# Tuning an antibody Fv against TON_0641

The target is UPF0235 protein TON_0641 from Thermococcus onnurineus.

Target sequence: MKFIRETKDGAVILLYVQPKAKKNEIEGVDEWRGRLKVKIKAPPVEGKANKEVVRFFSKMLGTEVEIIRGGTSREKDLLVKGFSSKEVLKKLGL

Starting Fv, numbered sequentially along each chain: VH: QVQLQESGPGLVKPSETLSLTCTVSGFSVSDSDWHWVRQAPGKGLEWLGVIRYDGETYYNTPFTSRLTISVDTSKNQFSLKLSSVTAADTAVYYCAREKDLYLIHWGQGTLVTVSS VL: EIVLTQSPDFQSVTPKEKVTITCRASQSVGRLLHWYQQKPDQSPKLLIKHASSLASGIPSRFSGSGSGTDFTLTINSLEAEDAATYYCQQTLEYPYTFGQGTKLEIK

The two are predicted to dock like this:
């Protein structure tokens, strides 16, 4: 899967975030970008969109997550500490 | 420093509406999710509901028909209205701020007694 | 709705002893389980967030562990000021729910 990487610290999910959505949802894989497309209901104000991304994935994965790259970009890299990429894919239903 | 303070009448008659306000200082009410939690005398904590930063509300199942949570951004406040109260609604009511999926800041609590 | 069951409901404890309080969830909550302390006539105070992370300003004698359905709050050397009621809370899904509480008293 191009959108997820295994690291020694955990799994990193490569996201492409679309703000101002009606609800939070995983839209699908963007094969061209190699990123997981997600719709986020927060406005495109930096702090609010990031908070909503972190909250959405924390609930889905049952653990806190961290944006490690792309804080002001639609392209965001999300670290899931202590999880393998296989574990993350299973929890996302991918 | 974030502080929350509940205010409102301490006594409400049965069948009337309980109305409380939480005043927020040191933080914008527009930038967090805000909760109401209550505790009947000698009992445990009961989650009532939340208003999210975007205005969406979620209520605990027993309260969906009676509970309204709202925000007044001009006063930096959020409020609770609970209609058709009975003696079972006698409790200390707390407002609370959510951070990172936990309740970090709590008001001091205010006792509301439902009695004739 | 996710039900949280704490054990014990009540415990009378001796200072300096180790105290263990458990919280069991009716279904997995991952690590989205938090612990609060409530002293008499006071508001709840956050102790442990996300199962095991100590909240700011909380003494290191408090610790939390677990994930999924079984969680533990530990006080390694009880102090008199720790007499309180302790609550677990899940925030995986609405409605957020609390355990029924565990009251600790000093012998």

All structures and binding outcomes here are computed predictions, not measurements.

## Design 1

Is predicted binding enhanced by VH D31->W / VL V29->N / VL H50->R?

Result: No, it is greatly diminished.

In the starting design, VH D31 in CDR-H1 forms a salt bridge with target K48, VL H50 in CDR-L2 rests against and hydrogen-bonds to target E64, and VL V29 grazes target G62. The variant has no reliable binding pose. Tryptophan cannot replace the aspartate's charge, which may contribute, but any of the substitutions could be responsible. The starting design stays.

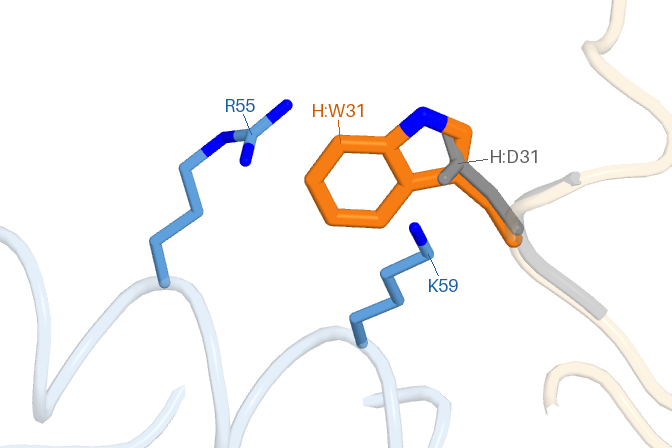
VH D31->W near target R55 and K59, with the earlier binder overlaid on the new pose (old side chain gray, new one orange, target residues blue). Dashes in these pictures mark polar contacts in a single prediction; some don't hold up in repeat predictions, and the text doesn't count them.

## Design 2

Would you expect VH V29->I / VH D100->N to help this binder engage the target?

Result: No, predicted engagement seems unaffected.

VH position 29 in CDR-H1 makes no lasting contact with either side chain. In CDR-H3, neutral VH N100 brushes target V54 and E64, where the aspartate had no steady partner. Elsewhere, new packing against target S58 and T63 may be offset by losses, including the salt bridge from VH E56 to target K41. Neither substitution is kept.

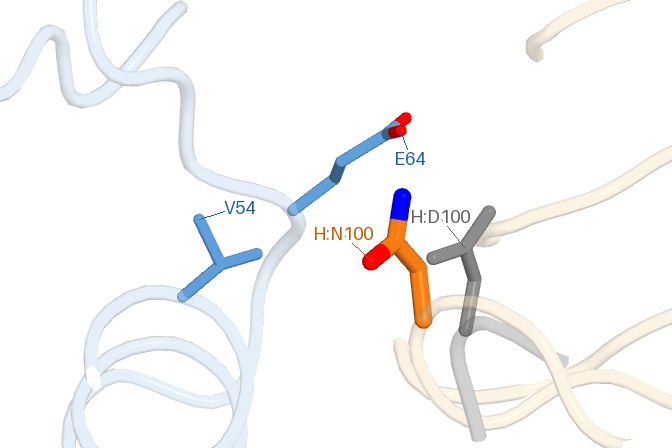
VH D100->N beside target V54 and E64.

## Design 3

If the binder carried VH S32->Y / VH L101->Q / VL H50->N, would its binding get stronger?

Result: No, it is predicted to weaken instead.

VH L101 in CDR-H3 lies against target R55 and K59, whose long side chains offer greasy surface below their charged tips. Glutamine trades that packing for a hydrogen bond to target S58, plausibly a poor exchange. VH Y32 gains packing on target K51 and VL N50 keeps the histidine's contacts with target E64, but CDR-H2 loosens, with VH D54 losing its salt bridge to target K41. The starting design stays.

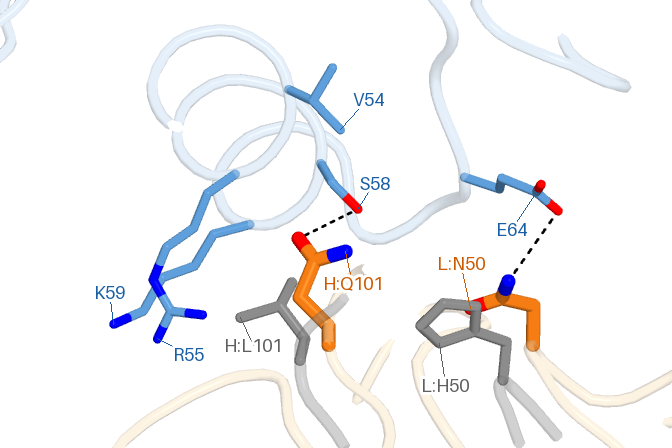
VH L101->Q / VL H50->N with target V54, R55, S58, K59 and E64.

## Design 4

Better, worse or tie: which describes VH L101->W / VL E93->W?

Result: Worse, by a large predicted margin.

The VH leucine that fits against target R55 and K59 becomes a much larger ring, as does VL E93 in CDR-L3, which only skims target K59. No dependable pose emerges. The site may lack room for so much bulk, though the two tryptophans cannot be judged separately. Both are dropped.

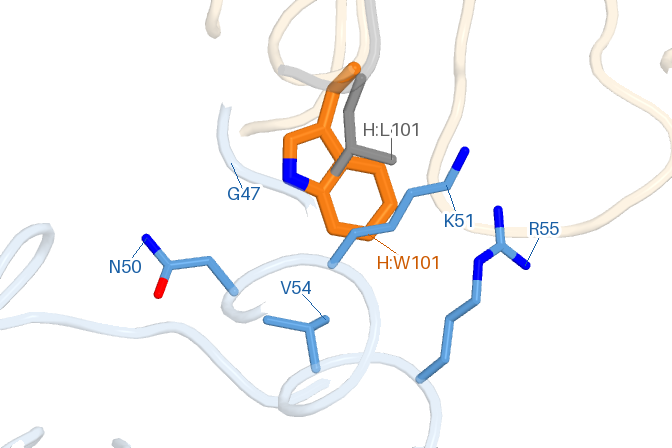
VH L101->W with target G47, N50, K51, V54 and R55, the earlier binder overlaid on the new pose.

## Design 5

Does VH R52->W / VL L32->Q enhance binding to the target?

Result: No, predicted binding is sharply diminished.

VH R52 in CDR-H2 sits close to the like charges of target K41 and R55, but it also forms a salt bridge with target E52 and leans on R55. VL L32 in CDR-L1 covers target K59 and G62. The variant cannot be placed with confidence, which suggests that easing the repulsion does not repay the loss of a charge pair and a nonpolar contact. The starting design stays.

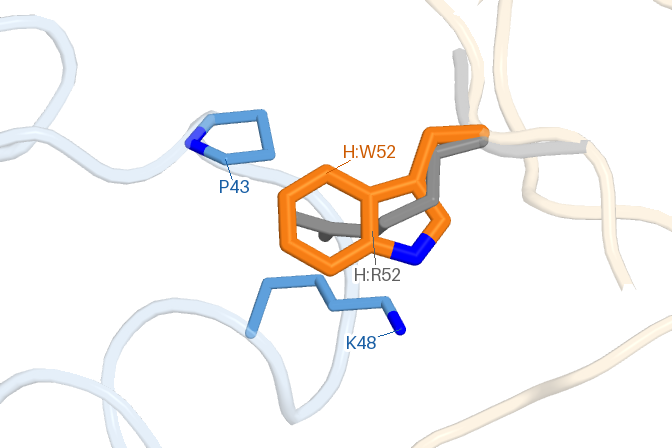
VH R52->W near target P43 and K48, the earlier binder overlaid on the new pose.

## Design 6

Would you expect VH E98->D / VL L32->N to help engagement?

Result: No, it is expected to hinder engagement severely.

VH E98 in CDR-H3 pairs with target R55, and aspartate keeps the charge but shortens the reach. VL L32 again turns polar where it had packed against target K59 and G62. Either change could matter, and there is no trustworthy pose to tell them apart. Neither is kept.

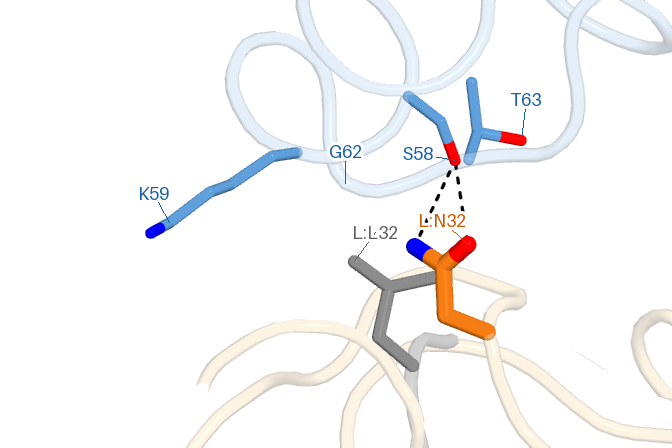
VL L32->N with target S58, K59, G62 and T63.

## Design 7

With VH E56->D / VL L92->E, would binding get stronger?

Result: No, modelled binding becomes far weaker.

VH E56 in CDR-H2 forms a salt bridge with target K41, and VL L92 in CDR-L3 rests on target K59. A glutamate beside that lysine looks attractive, yet the variant finds no convincing pose. Opposite charges need suitable geometry, which the shorter VH acid or the new VL acid may lack. The starting design stays.

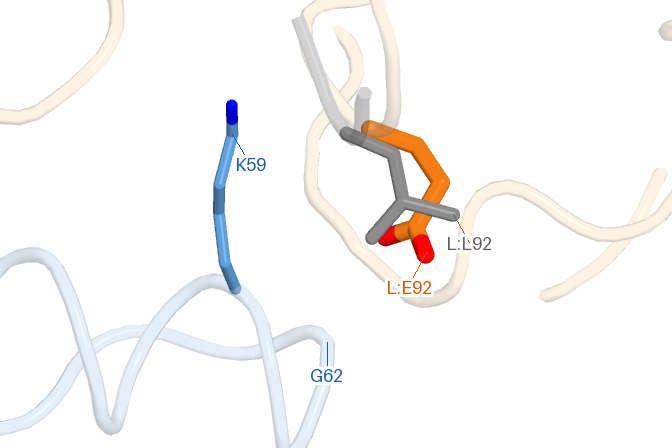
VL L92->E beside target K59 and G62.

## Design 8

How would you tag VH T57->K / VH D100->N: better, worse or tie?

Result: Better, according to the prediction.

VH position 57 in CDR-H2 has no steady contact before or after, and VH N100 gains only a light touch on target V54. VL R31 settles against target T63, while VL L92 eases off target K59. These contacts do not explain the gain. Since VH D100->N also appears in the tie of Design 2, the lysine or the combination may matter. Both substitutions carry forward as the best design so far.

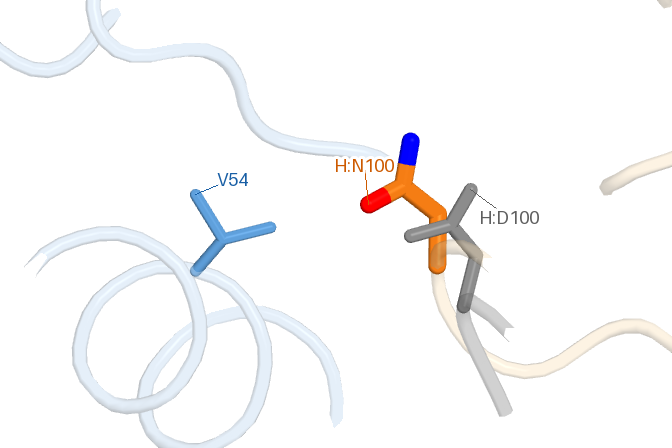
VH D100->N beside target V54.

## Design 9

Is binding enhanced by adding VL S52->T / VL L92->A / VL Y96->F?

Result: Yes, predicted binding is enhanced.

VL L92 now only grazes target K59, whereas alanine hydrogen-bonds to it through the backbone, perhaps because a smaller side chain allows a closer approach. Also in CDR-L3, VL F96 lacks the hydroxyl that bonded to target R55 and just brushes that residue. VL position 52 still has no steady contact.

Elsewhere, VH D54 gains packing on target K41 and VH L101 on target S58, although VH D33 loses a salt bridge to target K51. No substitution can take sole credit, and all three join the best design so far.

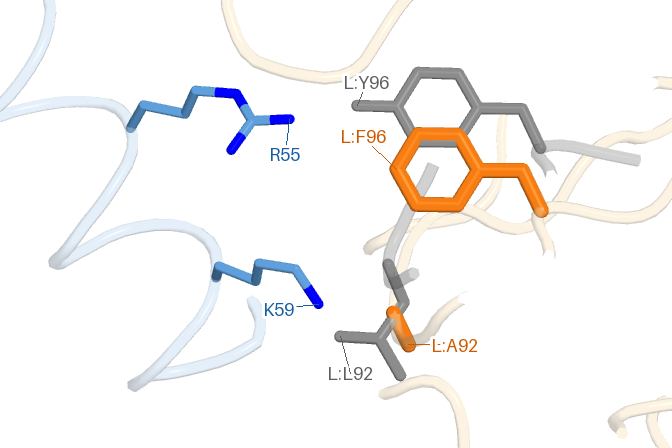
VL L92->A / VL Y96->F with target R55 and K59.

## Design 10

Should VH S32->A / VH I104->E / VL A55->L help the binder engage the target?

Result: No, computed engagement is about the same.

VH A32 picks up a faint contact with target K51, and VH D31 gains a backbone hydrogen bond to that lysine, while VH D54 loses its packing on target K41. VH position 104 and VL position 55 make no steady contact either way, consistent with a tie. None of these is kept.

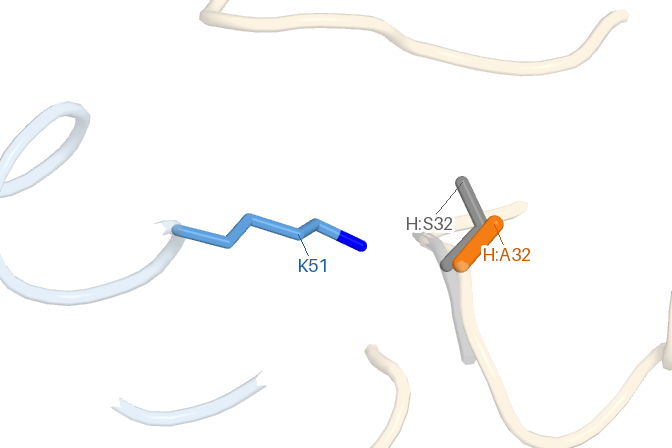
VH S32->A beside target K51.

## Design 11

If the binder carried VH S30->R / VH E56->D / VL F96->Y, would it bind more strongly?

Result: No, binding is predicted to weaken.

VH R30 turns a passing touch on target K48 into a backbone hydrogen bond, and VH D56 keeps the salt bridge to target K41. The restored VL Y96 hydrogen-bonds to target R55 and K59, but VL A92 loses its backbone bond to K59. The tyrosine may compete for that lysine, or the shorter acid, also present in Design 7, may be costly. Added hydrogen bonds do not guarantee a gain, and the best design so far stands.

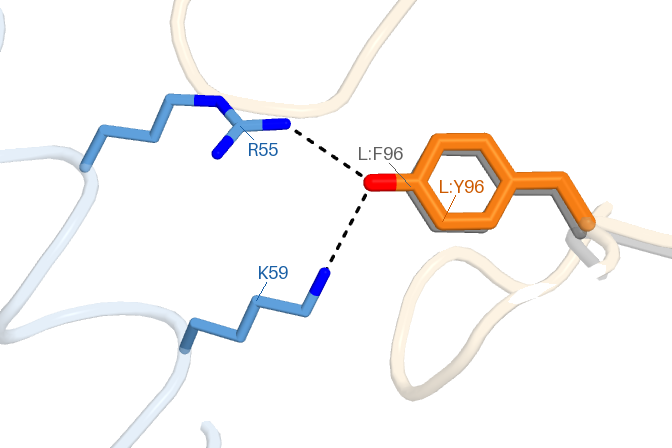
VL F96->Y with target R55 and K59.

## Design 12

Is VH E56->A / VH L101->Q / VL K49->Y better, worse or a tie?

Result: Worse, and the predicted drop is large.

Alanine removes the VH charge that pairs with target K41, and tyrosine removes the one through which framework residue VL K49 pairs with target E64. Glutamine again replaces the VH leucine lying across target R55, S58 and K59. Together these losses plausibly explain why no reliable pose remains. All three are discarded.

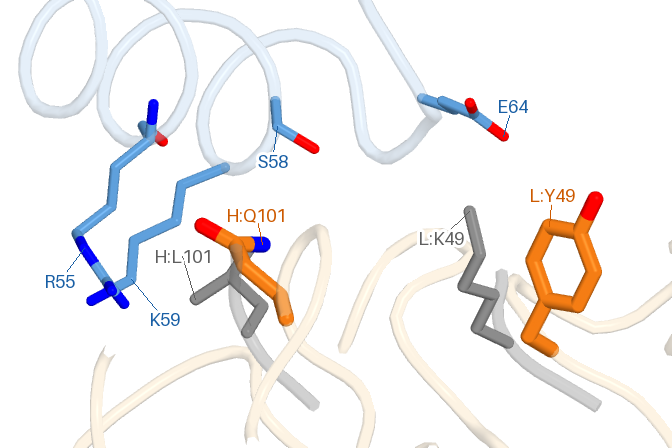
VH L101->Q / VL K49->Y with target R55, S58, K59 and E64.

## Design 13

Is binding enhanced in the VH F27->Y / VH R52->E / VH N100->H variant?

Result: No, modelled binding is greatly diminished.

In the best design so far, VH F27 skims target K51, VH R52 pairs with target E52, and VH N100 hydrogen-bonds to target S58. A glutamate at VH 52 might suit nearby target K41 and R55, but it could also repel target E52. The variant's pose is too uncertain to confirm this, and nothing carries forward.

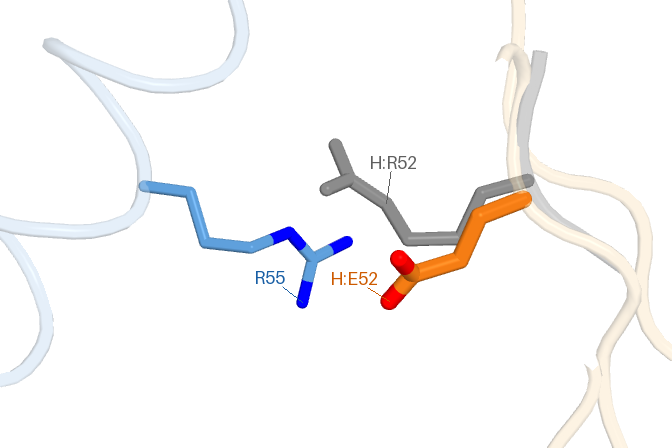
VH R52->E near target R55, the earlier binder overlaid on the new pose.

## Design 14

Would you expect VH D31->V / VH D33->W to help this binder?

Result: No, it is predicted to hinder engagement badly.

These CDR-H1 aspartates form salt bridges with target K48 and R55, respectively. Both replacements are hydrophobic, one is bulky, and the variant has no credible pose. This basic face of the target probably needs its acidic partners, so the aspartates are a sensible match. The best design so far stands.

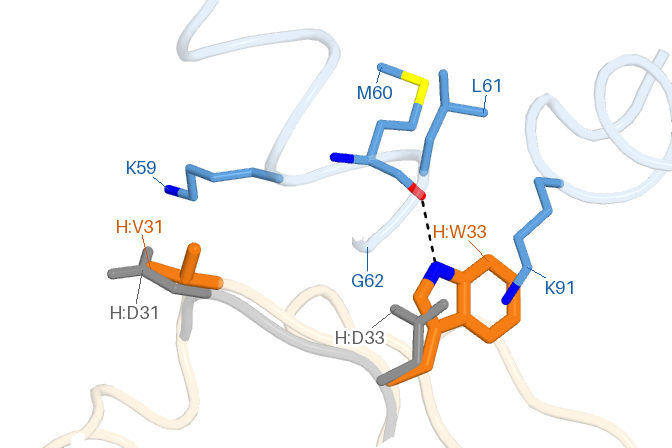
VH D31->V / VH D33->W with target K59, M60, L61, G62 and K91, the earlier binder overlaid on the new pose.

## Design 15

Would binding get stronger if the binder carried VH S32->A / VH Y58->H?

Result: Yes, it is predicted to get slightly stronger.

Neither VH position 32 in CDR-H1 nor VH position 58 in CDR-H2 touches the target steadily, before or after, so the contacts leave this small gain unexplained. Both substitutions are kept.

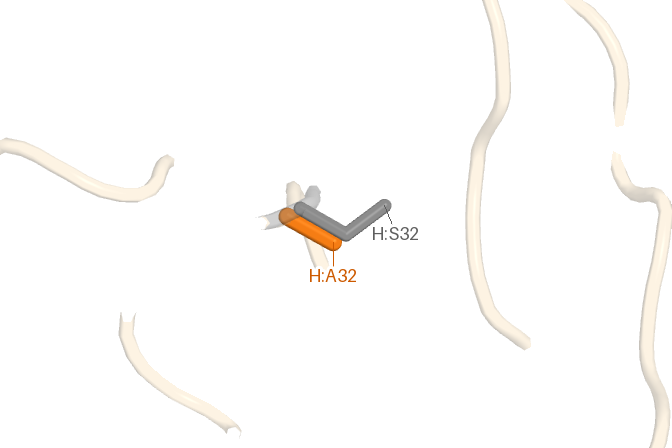
VH S32->A, with no target residue close enough to draw.

## The final design

Design 15 is the overall best, with predicted binding far better than the start. It carries VH S32->A / VH T57->K / VH Y58->H / VH D100->N / VL S52->T / VL L92->A / VL Y96->F.

Final sequence: VH: QVQLQESGPGLVKPSETLSLTCTVSGFSVSDADWHWVRQAPGKGLEWLGVIRYDGEKHYNTPFTSRLTISVDTSKNQFSLKLSSVTAADTAVYYCAREKNLYLIHWGQGTLVTVSS VL: EIVLTQSPDFQSVTPKEKVTITCRASQSVGRLLHWYQQKPDQSPKLLIKHATSLASGIPSRFSGSGSGTDFTLTINSLEAEDAATYYCQQTAEYPFTFGQGTKLEIK

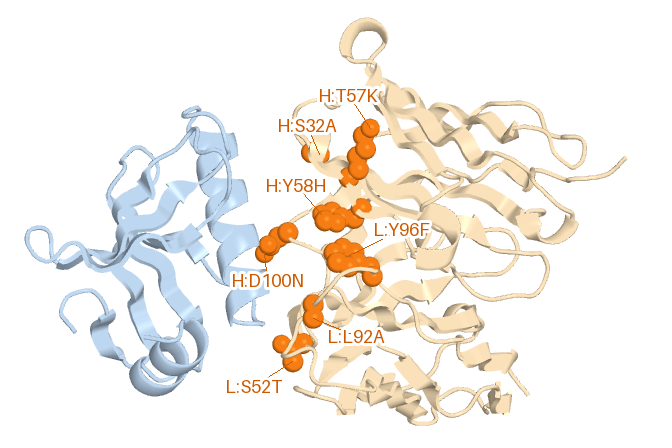
The whole final complex, with the target pale blue, the binder pale orange and side chains that differ from the start as orange spheres.

## What this target wants from a binder

The predictions favor acids facing the target's basic residues: VH D31 for helical K48, VH D33 and E98 for helical R55, and VH D54 and E56 for loop residue K41. The target's own acids take basic and aromatic partners, with VH R52 and Y53 at target E52, and VL K49 and H50 at target E64.

They also favor medium-sized nonpolar side chains along the helix and the loop after it. VH L101 covers target R55, S58 and K59, while VL L32 covers target S58, K59, G62 and T63. Hydrogen bonds complete the interface, from VL Y94 to target R55 and from the backbones of VL R31 and A92 to target G62 and K59, respectively. A small residue at VL 92 with phenylalanine at VL 96 is the preferred combination.

The predictions argue against removing, reversing or shortening the salt-bridging side chains, making VH L101 or VL L32 polar, and putting tryptophan into the interface. Because substitutions always come in groups, these lessons are inferences. The predicted gains come from designs that keep the charge-pairing residues and both leucines while making modest changes around them.